Designing a minibinder against Cu-Zn superoxide dismutase

A surface made largely of loops, with acidic and basic side chains interspersed among glycines and histidines, poses an awkward chemical problem. Its polar groups are already well served by water, so a binder must replace the hydrogen bonds it displaces while finding enough nonpolar surface to cover. Here that surface belonged to a Cu-Zn superoxide dismutase from Alphaproteobacteria, and the binder was a helical protein of 80 residues.

Target sequence: MRNVLLALGTGTALLAAGLAPATAQVSETAAGNMISAEGGALGTITFEQTPNGVLIKTEITGLPEGVHGFHIHETGKCDAADGFKSAGGHYAGDMKHGFLVEGGPHPGDMPNVHVGSDGVLKVEVFNDRVSVKGDTNPLLDEDGSALMIHSGADDYESQPAGDAGSRIACAVIE

Starting binder: QSSGGGADFEEVLSAEKQRQSRKFYKQFHREFFDEAKKKGLKLSEEEQYRLAYEYMTRKFKEAGYSDEEAEAAFKYYWNQ

The two are predicted to dock like this:
């Protein structure tokens, strides 16, 4: 028998052990379409699983100029009719809100985003406390999750949500 | 005086109920908003709070929470 014909041996053992697990790949992605509180489409957001966390990229327009709280909420619903309240609270786990608080931050807490006079938000944000589908704070869990933009800045310490004001834009993460 | 008076989540609920309450809240919250949407309700912020409070505290009590525990759990999660 030729060693070349041992492709069968590689197929049997390696497929079972080495090759099949490669489908648990770090390139999983999610996306969202951001809508305003008035229901208008504002653009897109992508979520890319990496070995070290989730890379979030925005392509959003039509936002008011200023500094805005930027959080993941625990329920994948964006209903402008209820003021985006059906998205639930922050994706919190057992943590407190805020980067400045002992016992924080929430998995869903992220730095404020800044929007200029052109109303554009094009940023890349890294969150190492969530995963797209993994075991650690999955974004695509049974109830889903949503990315939320608030009317005002997160102060990074007020409980429960950083005193960031009303919910002005929401994207279901799917 | 302050928020520490008798309704605080960590002071009122046992550690076991604190852990259980998030899953219950997510379920009750989903039920409330699904029903409101199904009925076509357009609620003011005040009406939304009042109706959500009435529904979810009743559901927490049905799940074995006291009046004080149900109120503390609802307020904690609603304000997140």
């Amino acid at each position: 028998m030729r060693n070349v014909l041992l492709a069968l041996g590689t197929g049997t053992a390696l497929l079972a052990a080495g090759l099949a697990p490669a489908t648990a790949q770090v390139s999983e992605t999610a996306a969202g379409n951001m809508i305003s509180a008035e229901g208008g489409a504002l653009g897109t957001i992508t979520f890319e699983q990496t070995p070290n966390g989730v890379l979030i990229k925005t392509e959003i327009t039509g936002l008011p100029e200023g500094v805005h709280g930027f959080h993941i909420h625990e329920t994948g619903k964006c209903d402008a009719a209820d003021g985006f309240k059906s998205a639930g609270g922050h994706y919190a786990g057992d943590m407190k809100h805020g980067f400045l608080v002992e016992g924080g931050p929430h998995p869903g807490d992220m730095p404020n985003v800044h929007v200029g006079s052109d109303g554009v938000l094009k940023v890349e944000v890294f969150n190492d406390r969530v995963s797209v589908k993994g075991d650690t704070n999955p974004l695509l869990d049974e109830d889903g999750s949503a990315l939320m933009i608030h009317s005002g800045a997160d102060d990074y310490e007020s409980q429960p949500a950083g005193d960031a004001g009303s919910r002005i834009a929401c994207a279901v993460i799917e | 005086q302050s928020s520490g008076g008798g309704a605080d989540f960590e002071e009122v609920l046992s550690a076991e109920k604190q852990r259980q309450s998030r899953k219950f809240y997510k379920q009750f919250h989903r039920e409330f908003f699904d029903e409101a949407k199904k009925k076509g309700l357009k609620l003011s912020e005040e009406e939304q709070y009042r109706l959500a409070y009435e529904y979810m505290t009743r559901k927490f009590k049905e799940a074995g929470y006291s009046d004080e525990e149900a109120e503390a759990a609802f307020k904690y999660y609603w304000n997140q």

All structures were computed, and every verdict on binding is a prediction drawn from the modeled interface, not a measurement.

Initially, the binder's second helix set R22, K26, R30 and D34 against the target's charged E74, D143 and K77, with H29 and F33 beside target K85 and S86. Binder Q48 and W78 also met K85, and the tail reached target G89, H90 and P160. Each round mutated the best design so far and was compared with it.

Round 1 combined K26M+F33Y+Q80K and was computed to be strongly unfavorable. No reliable binding arrangement emerged. The mutations removed the charge that paired with target D143, added a hydroxyl to the ring lying against target D82, K85 and S86, and put a cation near target H90. Their effects could not be separated, and the starting design was kept.

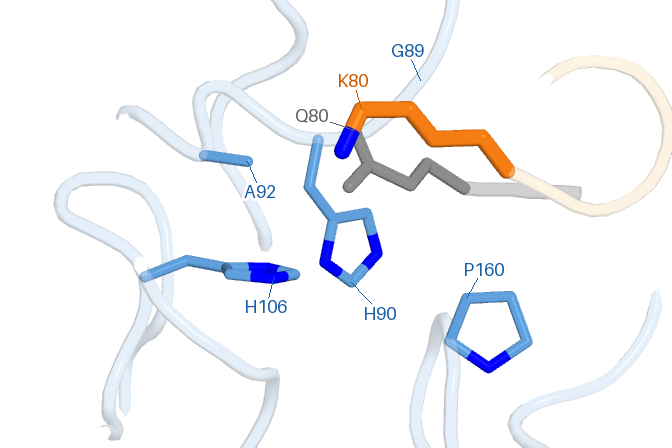
Q80K, with the variant overlaid on the earlier pose near target G89, H90 and P160; old side chains are gray, new ones orange and target residues blue. Only one of the repeated predictions is pictured each time, with dashes for its possible hydrogen bonds; the text goes by what most predictions agree on, which may be fewer bonds.

In round 2, R30I was strongly favored by the calculation. On the second helix, arginine had formed a salt bridge with target D143, whereas isoleucine rested against both T75 and D143. Binder H29 also moved its hydrogen bond from the backbone of target K85 to that of S86. An exposed salt bridge often gains little over hydration, so covering this patch with a compact hydrocarbon was plausibly worth more. R30I was carried forward.

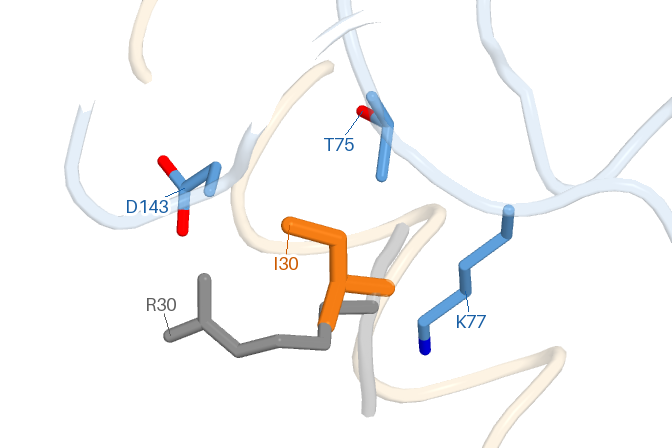
R30I beside target T75, K77 and D143.

Round 3 brought F33M+W78Y+N79D, which the calculation strongly disfavored. The model could not place this binder with confidence. Both aromatic residues contacting target K85 had changed, and an acid had replaced the amide beside target P160. No single cause could be assigned, and the variant was dropped.

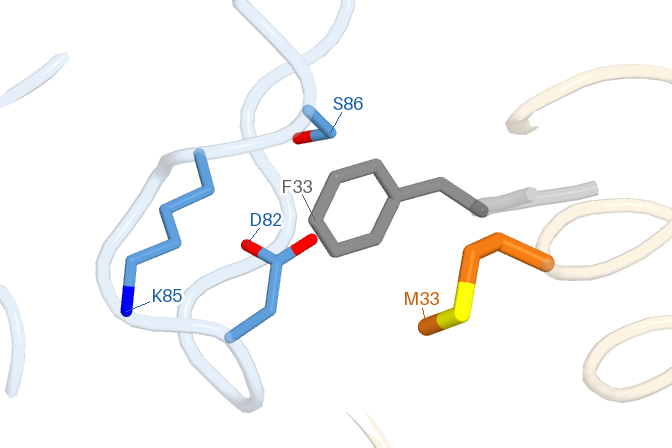
F33M with target D82, K85 and S86.

W78Y+Q80E, in round 4, was computed to be favorable. Tyrosine on the fourth helix preserved tryptophan's packing and backbone hydrogen bond with target K85. At the C-terminus, glutamate kept glutamine's contacts with target G89, H90 and P160, lost touch with H106, and added a hydrogen bond to the H90 backbone. That bond may have outweighed the packing lost by binder R22 and N79, although neither mutation was isolated. Both were retained.

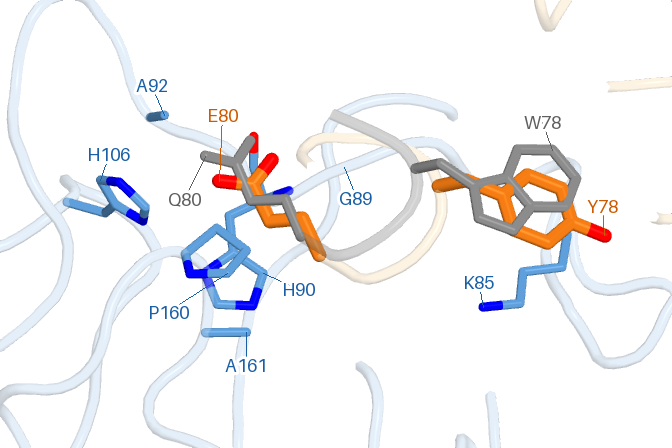
Q80E and W78Y near target K85, G89, H90 and P160.

The calculation favored H29N+Q48L+Y78W in round 5. Histidine had been touching target T75, S86 and G88, while the smaller asparagine simply hydrogen-bonded to the K85 backbone. Leucine on the third helix stayed against target D82 without glutamine's hydrogen bond, and the restored tryptophan met K85 as tyrosine had. The thinner set of contacts did not readily explain the gain. This variant became the best design so far.

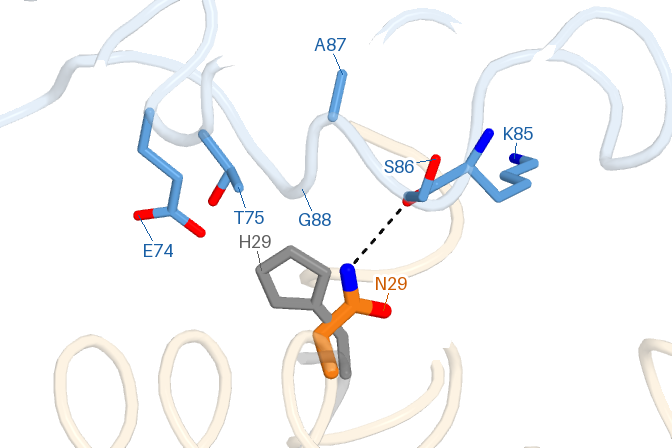
H29N among target T75, K85, S86 and G88.

For round 6, K26E+Y76F+E80K was computed to be highly unfavorable. It yielded no dependable pose. Binder K26 had engaged target E74 and D143, so an acid there would be expected to meet repulsion. However, the terminal charge was also reversed, and binder Y76, against target Q159 and P160, lost its hydroxyl. None of these mutations was kept.

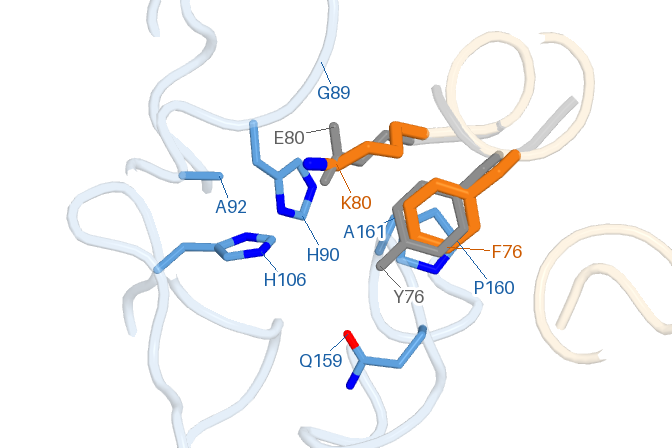
E80K and Y76F near target H90, H106, Q159 and P160.

Round 7 tested E10K+N29F+E80P, and the calculation disfavored it by a wide margin. The binder shifted on the target. Position 10, on the first helix, lost its salt bridge to target K96, and phenylalanine lay against target S86 and G88 without asparagine's hydrogen bond. Proline, which has no backbone NH, left target H90 for K85. New packing elsewhere apparently failed to replace these polar attachments, and the variant was discarded.

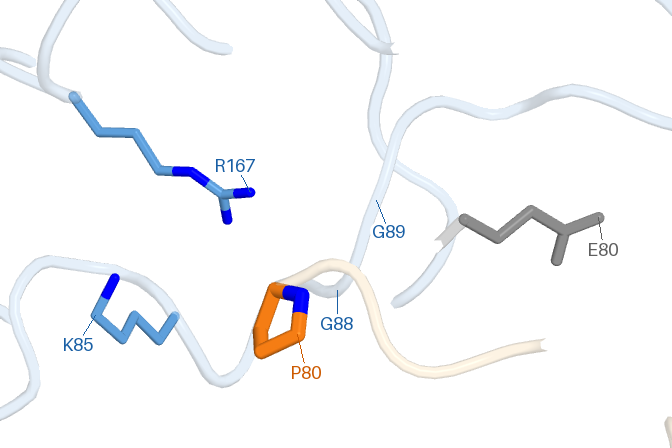
E80P, with the old binder overlaid on the new pose, near target K85, G88 and G89.

K26R+F33L followed in round 8 and was computed to be markedly unfavorable. Arginine kept lysine's interactions with target E74 and D143 and added a hydrogen bond to T75, while leucine touched the same residues as phenylalanine. Binder K37 gained a salt bridge to target D79, but binder I30 lost contact with D143. These changes hardly explained so large a penalty, though leucine may have covered its patch less fully than a ring. The pair was set aside.

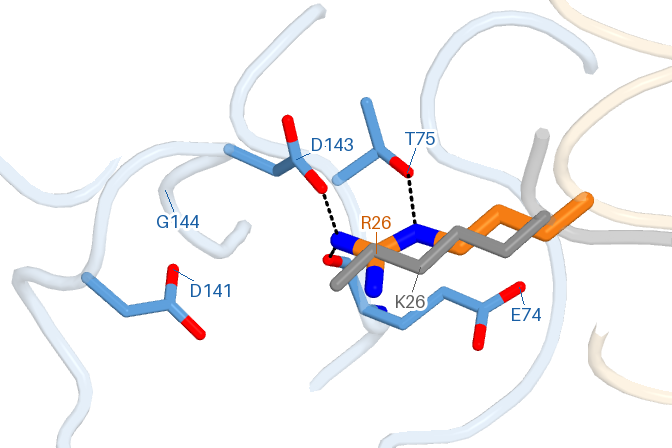
K26R beside target E74, T75 and D143.

In round 9, the calculation disfavored E10Y+E80D. Tyrosine exchanged the salt bridge with target K96 for packing against K96 and Q159. Aspartate still bonded to the target's H90 backbone, but the hydrogen bond from its own main chain disappeared, as did the one from binder R22 to H90. A shorter acid may have fitted this loop less well. Neither mutation was adopted.

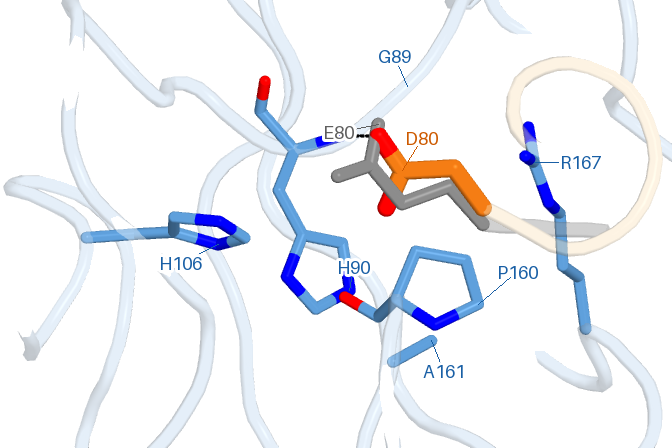
E80D near target G89, H90 and P160.

Round 10 introduced Y76W alone, which was computed to be essentially neutral. Tryptophan lay against target Q159 and P160 just as tyrosine had, suggesting that the smaller ring already covered the useful surface. Tyrosine stayed.

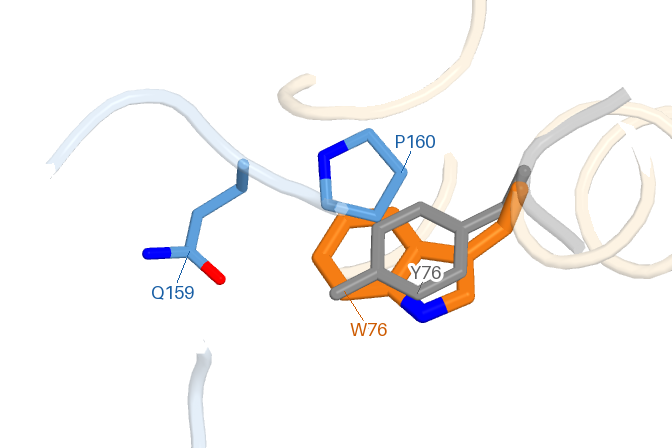
Y76W against target Q159 and P160.

R22D+N79Y, the pair in round 11, was computed to be unfavorable. Binder R22 had hydrogen-bonded to the target's H90 backbone and leaned on A92. Aspartate did neither and brought a negative charge close to target E74, a likely source of repulsion. Position 79 went from grazing target P160 and A161 to grazing K85. The best design so far was unchanged.

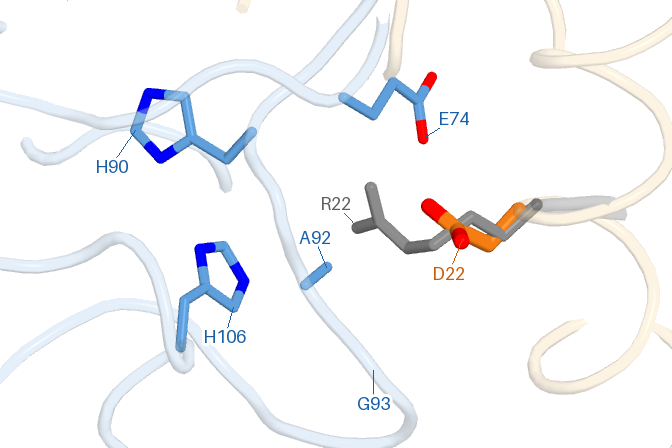
R22D near target E74, H90 and A92.

With E10W in round 12, the calculation showed no appreciable preference. Tryptophan lay against target K96 in place of the salt bridge, and binder R22 gained a hydrogen bond to the target's G93 backbone. The ion pair therefore seemed replaceable, at least by an aromatic contact. Glutamate remained.

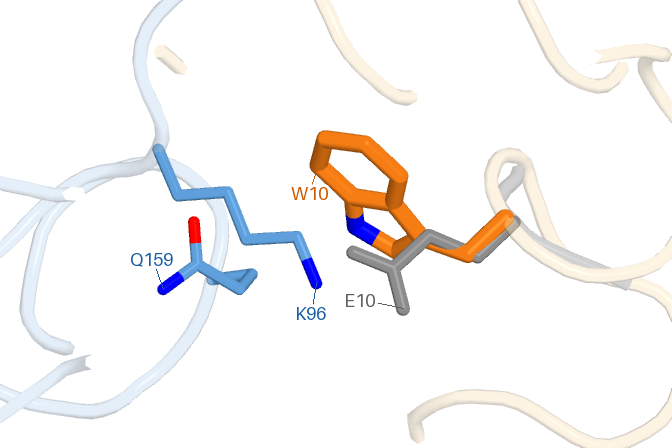
E10W beside target K96 and Q159.

Round 13 made the single mutation E80K, and it was strongly disfavored by the calculation. Lysine kept the packing and main-chain hydrogen bond, but its side chain bonded to target H106 instead of the H90 backbone. Binder R22 also left H90 and A92 for target G93 and D94. A cation may be poorly suited to this spot near target R167, and its ammonium group cannot accept a hydrogen bond as glutamate can. Lysine here could thus have contributed in rounds 1 and 6, and it was not kept.

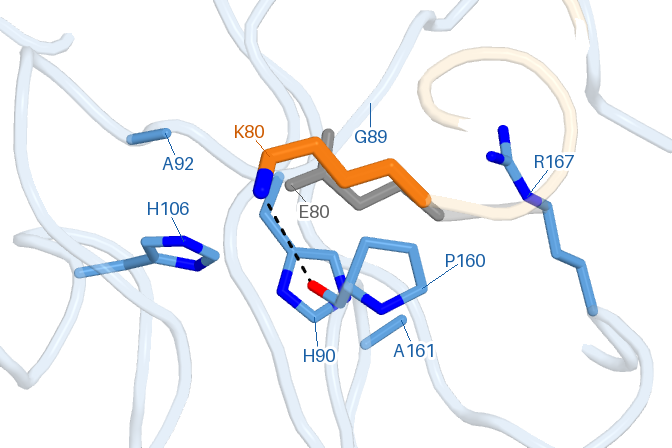
E80K among target H90, H106, P160 and R167.

E10R+N29F+E80A was computed to be very unfavorable in round 14. No credible complex was obtained. The mutations put a cation where the binder had met target K96 and removed the side chains that bonded to the target backbone at K85 and H90. The same three positions had changed in round 7, and their contributions remained entangled. The variant was dropped.

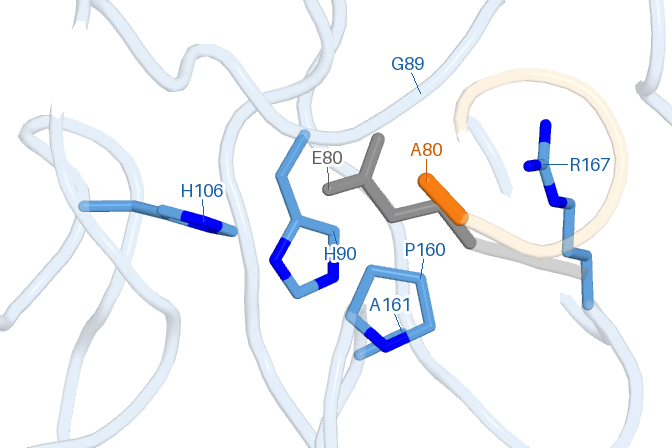
E80A near target G89, H90 and P160.

In round 15, E10P+D34Y+Y76N was heavily disfavored by the calculation. The salt bridges to target K96 and K77 vanished, and neither proline nor tyrosine found a steady partner. Asparagine only brushed target P160, where the ring had covered Q159 and P160, and binder I30 lost contact with target D143. Proline may also have disturbed the first helix. None was carried forward.

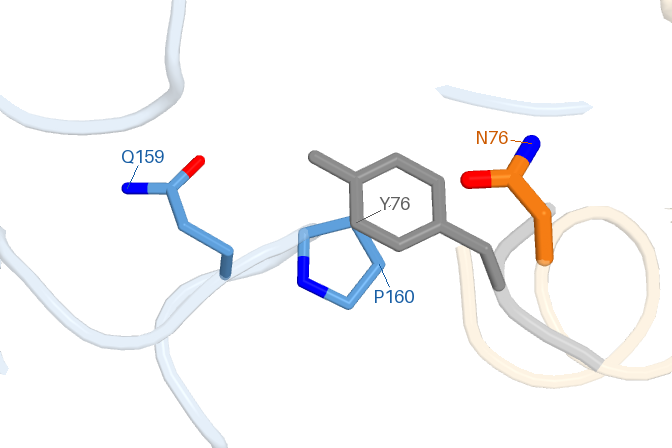
Y76N beside target Q159 and P160.

Round 16 paired R22Y+I30T, which was computed to be sharply unfavorable. Tyrosine gave up arginine's bond to target H90 but bonded to E74 and the backbone of A92 and G93. Threonine, smaller and more polar than isoleucine, only skimmed target T75 and K77. Lost nonpolar coverage would fit round 2, although the tyrosine could share responsibility. The pair was not retained.

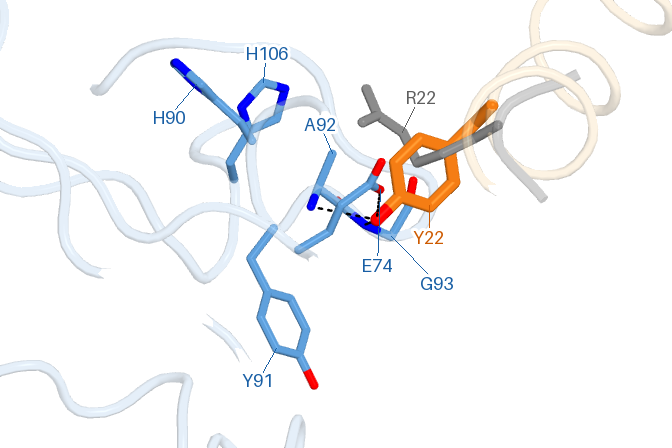
R22Y near target E74, H90, A92 and G93.

The best design overall came from round 5 and carried H29N+R30I+Q48L+Q80E, with W78 restored. It was strongly favored over the start by the calculation, and its interface was predicted with confidence.

Final binder: QSSGGGADFEEVLSAEKQRQSRKFYKQFNIEFFDEAKKKGLKLSEEELYRLAYEYMTRKFKEAGYSDEEAEAAFKYYWNE

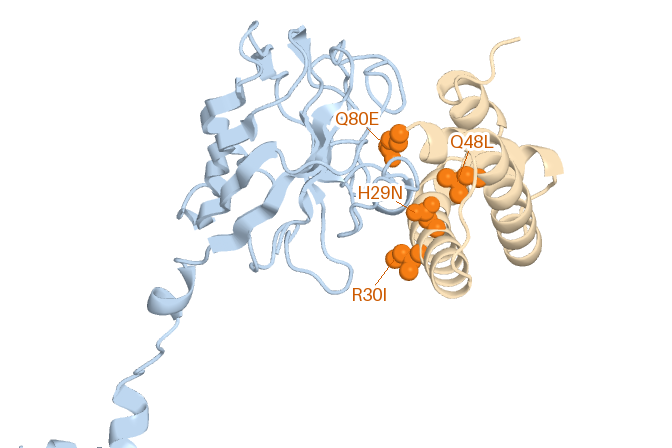
The final complex, with the target pale blue, the binder pale orange and side chains that differ from the start shown as orange spheres.

For this target, the predictions most clearly favored isoleucine at binder position 30, covering target T75 and D143, and glutamate over lysine at position 80, bonded to the target's H90 backbone. With less direct evidence, they supported keeping the basic R22 and K26 along the target surface around H90, E74 and D143, and the acidic D34 opposite target K77. The preferred design surrounded target D82, K85 and S86 with the polar N29 and the nonpolar F33, L48 and W78. Position 76 accepted either tyrosine or tryptophan over target P160, and position 10 either glutamate or tryptophan beside target K96.

The predictions argued against lysine at position 80 and arginine at 30. From combined mutations only, they also cautioned against acids at 22 or 26, small polar residues at 30 or 76, a shorter side chain at 80, and replacing F33.